Antibody Fv variants against the endonuclease RelE

Target, the mRNA-degrading endonuclease RelE of the RelBE toxin-antitoxin system: MSDAFELGTAPPARRAISERLPPDIAAAAVEFITGPLLANPHRVGKALTEELTGVYSARLATNWRILYEIDEINRVVIVLDIRHRSSAYRSR

Starting Fv, with heavy (HC) and light (LC) chains each numbered sequentially: VH: QVQLVQSGAEVKKPGASVKVSCKASGYSSKYAHIHWVRQAPGQGLEWMGYIALGSGSTKYNEKFKGKATMTSDTSASTAYMELSSLRSDDTAVYYCARQSLGTRAFAYWGQGTTVTVSS VL: DIVMTQSPSTLSASVGDRVTITCKASQSIYNYLAWYQQKPGKAPKLLISDASTLQSGVPSRFSGSGSGTEFTLTISSLQPDDFATYFCQQYYIRRRTFGQGTKLEIK

A model of the two together, with the target as the first chain:
């Protein structure tokens, strides 16, 4: 049984959960980022490239993406933002 | 409204074992990392380790390997810690705790379970 | 292990005083430092996370500062409810460690 990762969050992710996301999506996001994401962050999402190198993306329902980084040394997954798929991969 | 509710106080004799429970409620209660913290009488706080409720994955403070065994019941959102081969110096209050979404600090604490080991 | 050393161990003060408690880490923990308050017979309560972020419901007279290896908790005007024991804690690495505690007593 491998060590689980701990959860970190950046301000945009926290604001998304508390303010921007529809309530049902926010609830699903909280369950995902505290559970499945931490169990195997390398498998539940894909590594991004180019301007977003070092960032991973996982699907949340059909239309949403969770953007995160993985700190292997401290074993922390840092959720950076939760975005609609139409705008998910803008670097800014 | 995250809440952690622990099992009641225990009085044990040396050599016995005890199993303390911590039931989580609120967001992500089926997946939370539940940390255990010991406080001996009149002393400070000592981190013992954690268990991830969803997977059962554990991380122990090496000091407590062999003394403490952490398990979970994901369907009941409950973490357990069993202390074996009890000695008088295992007398302490045992807390469970967890982080919030915004910080890895311990934002939520159980009420504590007093374990007293005496002959 | 990252050793957390608090000073002073005991602090006597009067209502209205400004008090400062110091916490030193044996290596850089950046800003991964929490302050907890504990009253007799009760669980610790998180006051400050990330060295300086005041937790919801905590009175604004509490503040934290510092980074790296030196941190302070300040109470700007001590109230009767503030007499308690205070602990710092690092969470830079998974193995958490706490300071030994500072007992704040009525002078």
């Amino acid at each position: 049984m491998s060590d689980a990762f701990e959860l970190g969050t950046a301000p945009p992710a926290r604001r998304a959960i508390s303010e921007r996301l529809p309530p049902d999506i926010a609830a699903a996001a909280v369950e995902f980022i505290t559970g499945p994401l931490l169990a195997n962050p390398h498998r539940v999402g894909k590594a991004l490239t180019e301007e977003l190198t070092g960032v991973y993306s996982a699907r949340l329902a059909t239309n949403w993406r969770i953007l995160y980084e993985i700190d292997e040394i401290n074993r922390v997954v840092i959720v950076l933002d939760i975005r609609h798929r139409s705008s998910a991969y803008r670097s800014r | 409204q995250v809440q952690l509710v622990q099992s009641g106080a225990e009085v044990k004799k040396p050599g016995a074992s005890v199993k303390v429970s911590c039931k989580a409620s609120g967001y992500s209660s089926k997946y939370a990392h539940i940390h255990w913290v010991r406080q001996a009488p009149g002393q400070g706080l000592e981190w013992m380790g954690y268990i991830a409720l969803g997977s059962g994955s554990t991380k122990y403070n090496e000091k407590f390997k062999g003394k403490a065994t952490m398990t979970s019941d994901t369907s009941a959102s409950t973490a357990y810690m069993e202390l074996s081969s009890l000695r008088s110096d295992d007398t302490a209050v045992y807390y469970c705790a967890r982080q919030s979404l915004g910080t890895r600090a311990f934002a939520y604490w159980g009420q504590g379970t007093t374990v007293t080991v005496s002959s | 292990d990252i050793v957390m050393t608090q000073s002073p161990s005991t602090l006597s003060a009067s209502v209205g005083d400004r008090v400062t408690i110091t916490c030193k880490a044996s290596q850089s923990i950046y800003n991964y430092l929490a302050w907890y308050q504990q009253k007799p017979g009760k669980a610790p309560k998180l006051l400050i996370s990330d060295a300086s972020t005041l937790q919801s419901g905590v009175p604004s007279r509490f503040s934290g500062s510092g980074s790296g290896t030196e941190f302070t908790l300040t109470i700007s005007s001590l109230q009767p409810d503030d007499f308690a024991t205070y602990f710092c804690q690092q969470y830079y690495i998974r193995r958490r460690t706490f300071g030994q505690g500072t007992k704040l007593e009525i002078k």

All structures and binding effects described here come from computation, not from measurement.

1. HC Ser28, in CDR-H1, hydrogen-bonds to target Thr34 and the Val30 backbone, rests against Thr34, and bonds through its own backbone to target Glu31. Does HC S28Q strengthen or weaken the complex? Prediction: Weakens it. The glutamine cannot be placed reliably, but a small hydroxyl side chain probably fits better this close to the target helix. The starting design remains the incumbent, the best so far.

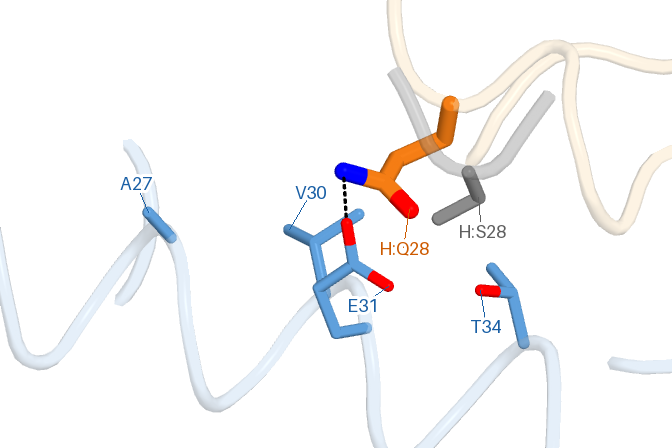
HC S28Q, with the old side chain gray, the new one orange, and target Ala27, Val30, Glu31 and Thr34 blue. Here and below, any dashes link polar atoms that lie close in one sampled model; a bond that most other predictions lack is treated as absent in the text.

2. HC Leu101, in CDR-H3, lies against target Val30 while its backbone hydrogen-bonds to target Thr9. How does HC L101T change binding? Prediction: It erodes binding sharply. No dependable arrangement emerges for the variant. Threonine is shorter and more polar than leucine, so it likely covers this hydrophobic spot poorly.

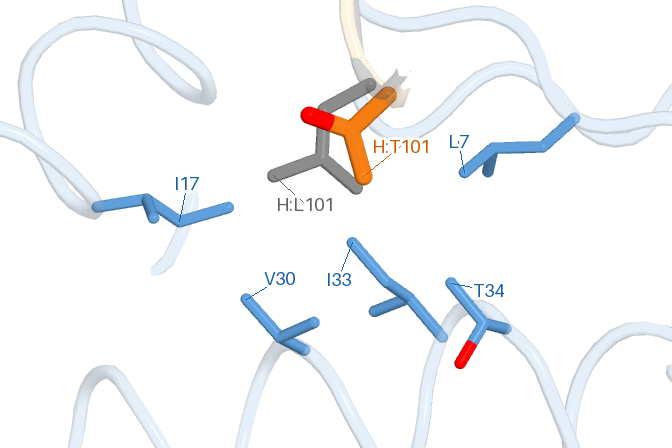
HC L101T among target Leu7, Ile17, Val30, Ile33 and Thr34.

3. HC Ala52, in CDR-H2, only grazes target Ala4. Is the HC A52V variant a stronger binder? Prediction: No, it binds about as well. Valine makes fuller contact with Ala4, but HC Tyr50 loses its hydrogen bond to that residue's backbone. The gain and loss may cancel, and the incumbent stays.

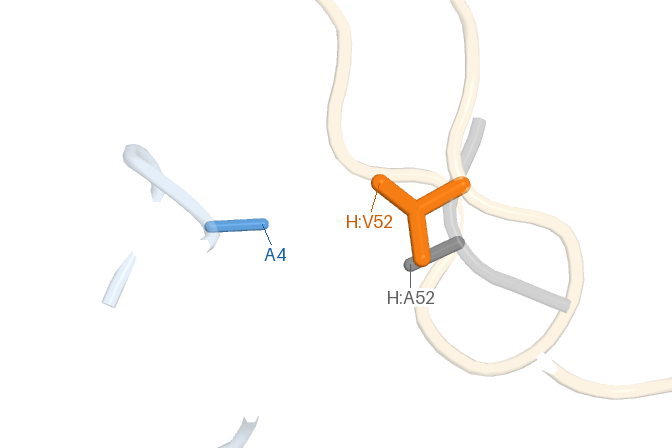
HC A52V beside target Ala4.

4. HC L101Q returns to the leucine that meets target Val30 and Thr9. True or false: this variant would outperform the incumbent in binding. Prediction: False, it would underperform by a wide margin. Its contacts are too uncertain to describe. Glutamine has the length that threonine lacks, which suggests that the site needs leucine's nonpolar character and shape as well as its reach.

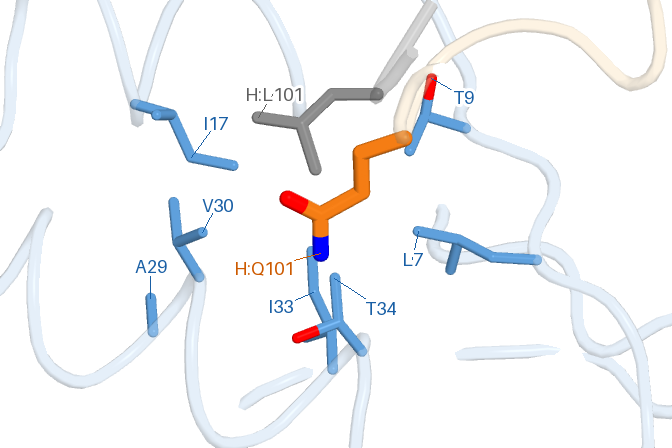
HC L101Q laid onto the earlier design's pose, near target Leu7, Thr9, Ile17, Val30 and Ile33.

5. HC Arg104, in CDR-H3, lies across target Glu6, Leu7 and Val76 and forms a salt bridge with Glu6. Does HC R104N strengthen or weaken the complex? Prediction: Weakens it greatly. How the variant sits is unclear. Short, neutral asparagine cannot form the salt bridge and probably cannot span these strand residues either.

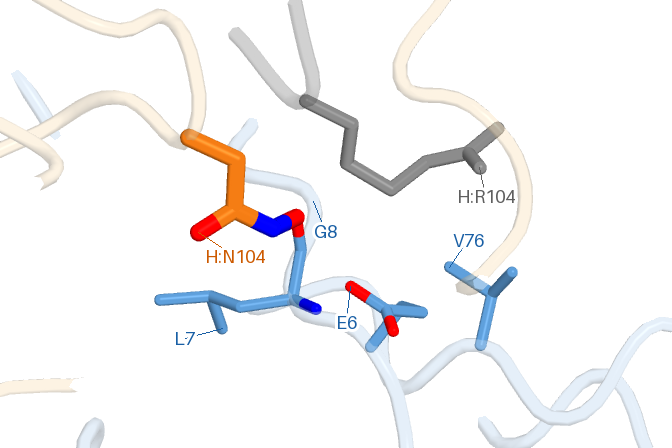
HC R104N with target Glu6, Leu7, Gly8 and Val76.

6. LC Arg94, in CDR-L3, forms a salt bridge with target Asp3 but also presses against the like-charged target Arg75. How does LC R94F change binding? Prediction: It leaves binding about as is. Phenylalanine just brushes target Glu6. HC His33 loses its contact with target Ala4 and its bond to the Phe5 backbone, and HC Tyr50 loses its bond to the Ala4 backbone. Relief of charge repulsion may offset these losses and the missing salt bridge. The substitution is not kept.

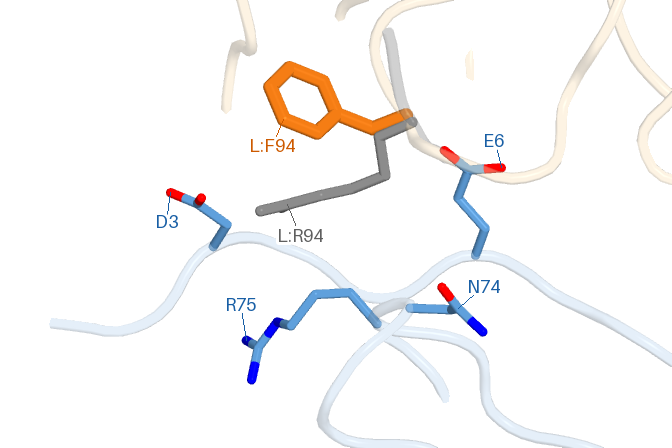
LC R94F with target Asp3, Glu6, Asn74 and Arg75.

7. HC A52Y puts a large aromatic side chain where alanine scarcely reaches target Ala4. Is this variant a stronger binder? Prediction: Yes, much stronger. Tyrosine settles against target Ala4 and Leu38 and hydrogen-bonds to the backbone of target Thr34 and Gly35. Reaching from the target's N-terminal loop to its helix appears to outweigh the loss of HC His33's contact with Ala4 and HC Tyr50's bond to its backbone. This variant becomes the incumbent.

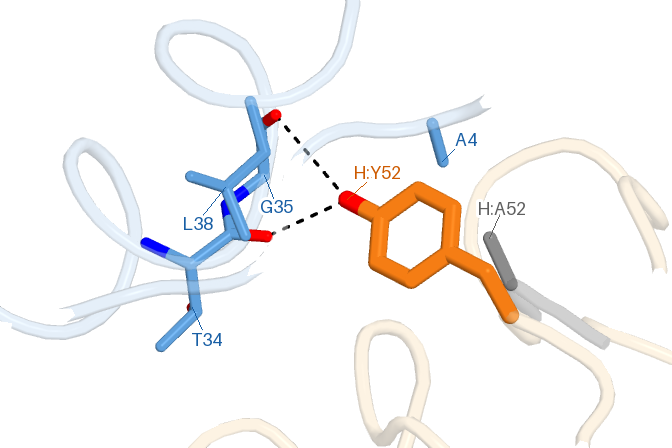
HC A52Y with target Ala4, Thr34, Gly35 and Leu38.

8. HC Tyr31, in CDR-H1, rests on target Thr34 and Gly35. True or false: the HC Y31V variant would outperform the incumbent in binding. Prediction: False, it would fall far short. Valine touches the same residues, while HC Ser57 loses a hydrogen bond to the target Ala4 backbone. These contacts do not fully explain so large a drop, though a broad ring may cover the helix better than valine can.

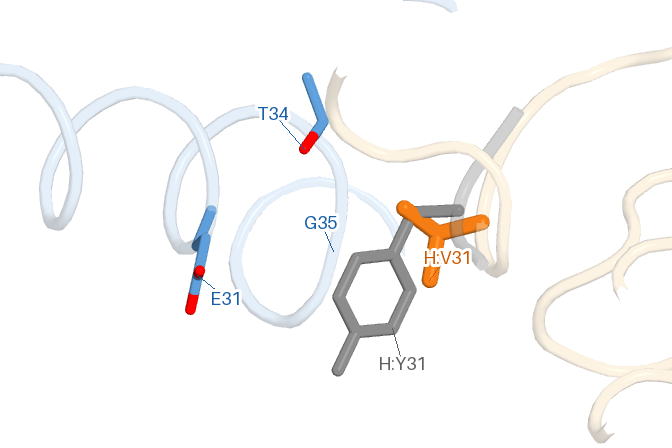
HC Y31V beside target Glu31, Thr34 and Gly35.

9. LC Arg94 still pairs with target Asp3 and crowds target Arg75. Does LC R94Y strengthen or weaken the complex? Prediction: Weakens it. Tyrosine makes only glancing contact with target Glu6, although HC Lys59 now meets Asp3 and forms a salt bridge with it. An aromatic ring seems to offer little here. The contacts leave open why tyrosine fares worse than phenylalanine, which faces a different incumbent in round 6.

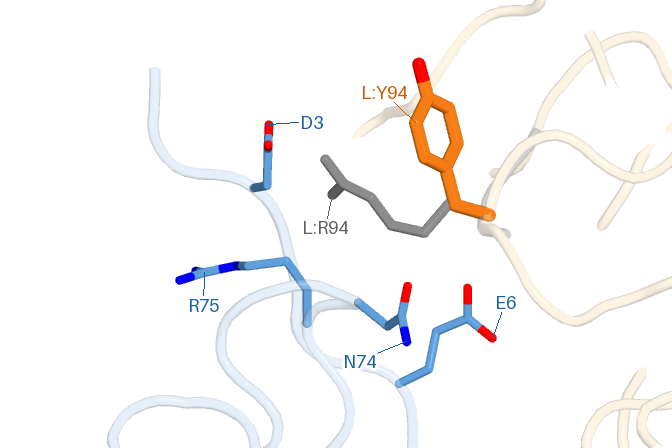
LC R94Y with target Asp3, Glu6, Asn74 and Arg75.

10. HC R104K replaces the arginine that pairs with target Glu6 and lies along Glu6, Leu7 and Val76. How does it change binding? Prediction: It erodes binding. Lysine keeps only the Val76 contact. Positive charge alone seems insufficient, and arginine's longer reach and flat guanidinium group probably let it pair and pack at once.

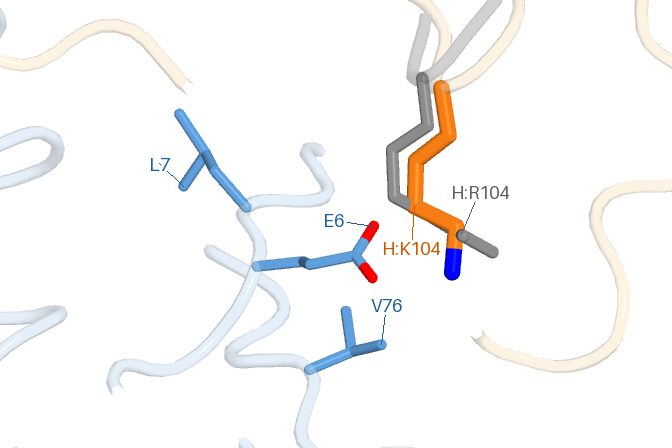
HC R104K with target Glu6, Leu7 and Val76.

11. HC His33, in CDR-H1, hydrogen-bonds to the target Phe5 backbone and touches target Glu6. Is the HC H33F variant a stronger binder? Prediction: No, it is a much weaker binder. The new ring has no well-defined placement. Phenylalanine lacks histidine's ring nitrogens, so it may leave a target backbone group covered but without a partner.

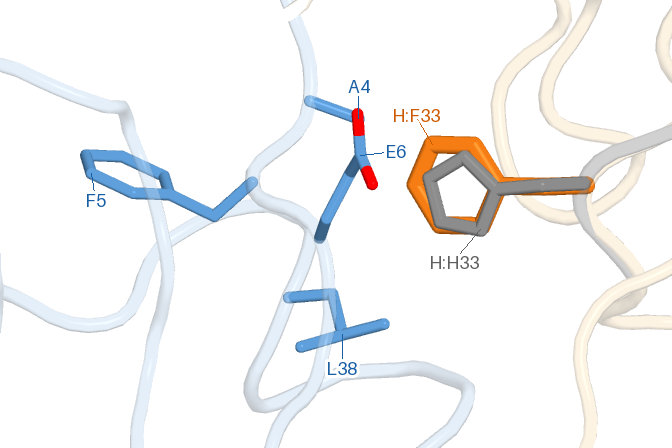
HC H33F with target Ala4, Phe5, Glu6 and Leu38.

12. HC Gln99, in CDR-H3, hydrogen-bonds to the backbone of target Leu7. True or false: the HC Q99L variant would outperform the incumbent in binding. Prediction: False, it would underperform badly. The variant's geometry is uncertain. Leucine is similar in size but has no side-chain amide, so the likely cause is the lost bond to the target strand.

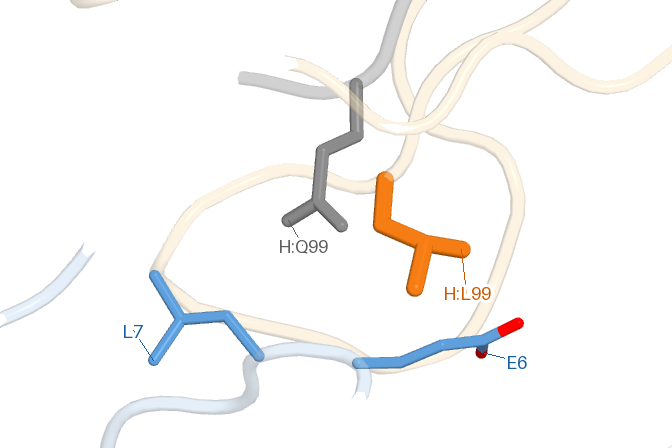
HC Q99L beside target Glu6 and Leu7.

13. HC Ser55, in CDR-H2, makes only faint contact with target Ala4. Does HC S55M strengthen or weaken the complex? Prediction: Does neither. Methionine reaches target Ser2, Ala4 and Ala39, but the cost of ordering a flexible side chain may use up what that packing gains. The incumbent keeps serine.

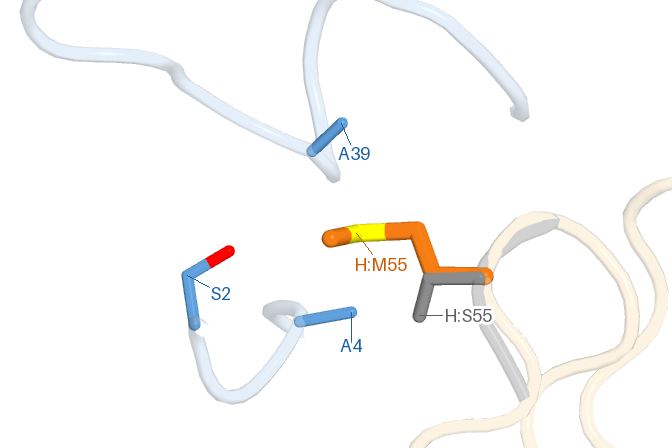
HC S55M with target Ser2, Ala4 and Ala39.

14. LC R94Q places a neutral amide where arginine pairs with target Asp3 and abuts target Arg75. How does it change binding? Prediction: It boosts binding. Glutamine hydrogen-bonds to the backbone of target Ala4 and Arg75 and lies against target Glu6. HC Ser28 also gains a hydrogen bond to target Glu31, and HC Tyr50 touches Ala4 and bonds to its backbone. The aromatic substitutions remove the like charge too, so the advantage probably lies in these added interactions. This variant becomes the incumbent.

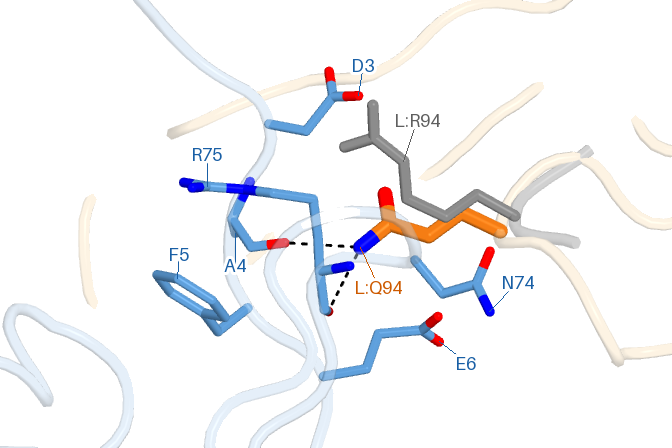
LC R94Q with target Asp3, Ala4, Phe5, Glu6, Asn74 and Arg75.

15. HC Tyr52 and LC Gln94 are now in place, and LC Tyr32, in CDR-L1, has no lasting contact with the target. Is the LC Y32N variant a stronger binder? Prediction: No, it binds about as well. Asparagine does not engage the target either, which probably explains the tie, although HC Ser28 loses its bond to target Glu31 and HC Arg104 its packing against target Glu6. The incumbent stays.

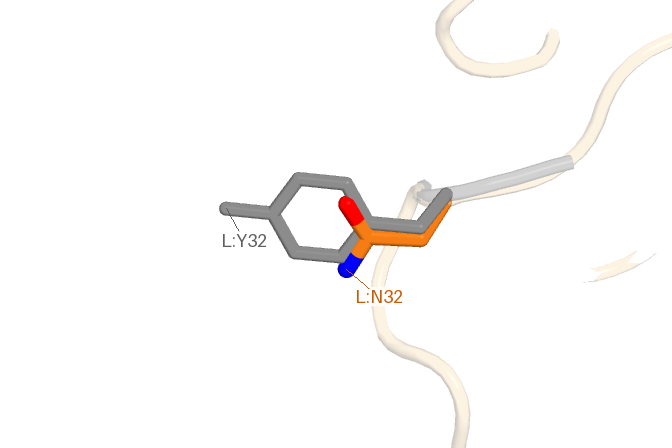
LC Y32N, with no target residue near enough to be drawn.

The best design overall carries HC A52Y/LC R94Q and is predicted to bind far better than the start, with a confidently modelled interface.

Its sequence: VH: QVQLVQSGAEVKKPGASVKVSCKASGYSSKYAHIHWVRQAPGQGLEWMGYIYLGSGSTKYNEKFKGKATMTSDTSASTAYMELSSLRSDDTAVYYCARQSLGTRAFAYWGQGTTVTVSS VL: DIVMTQSPSTLSASVGDRVTITCKASQSIYNYLAWYQQKPGKAPKLLISDASTLQSGVPSRFSGSGSGTEFTLTISSLQPDDFATYFCQQYYIQRRTFGQGTKLEIK

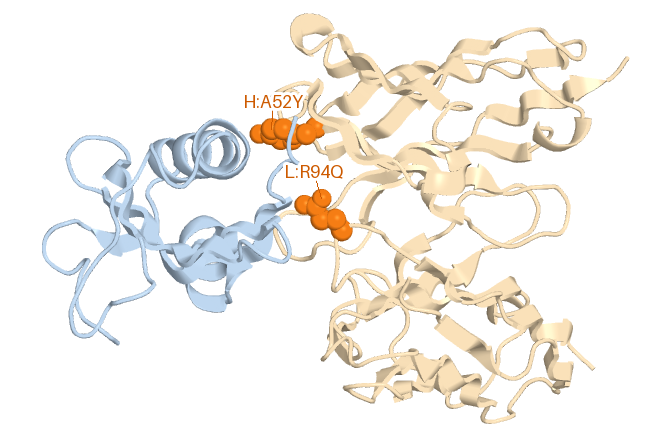
The whole final complex, with the target pale blue, the binder pale orange, and the side chains that differ from the start as orange spheres.

The predictions favor a binder that grips both RelE's N-terminal loop and strand, from Ser2 to Thr9, and its helical surface from Val30 to Leu38. Along the loop and strand, they favor polar side chains that hydrogen-bond to the target backbone: HC His33, HC Gln99 and LC Gln94. Target Glu6 is best served by arginine at HC 104. HC Tyr50 and HC Ser57 add backbone bonds, and HC Lys59 and LC Arg96 pair with target Asp3 and Glu6 respectively, though no round varies these binder positions.

On the helical side, the predictions favor a small serine at HC 28, an aromatic ring at HC 31, a hydrophobic leucine at HC 101, and a tyrosine at HC 52 that both packs and bonds to the target backbone. They argue against nonpolar replacements for HC His33 or HC Gln99, polar ones for HC Leu101, a longer side chain at HC 28, and shorter ones at HC 31 or HC 104. Aromatic rings at LC 94 bring no predicted gain, and neither does extra packing alone from valine at HC 52 or methionine at HC 55.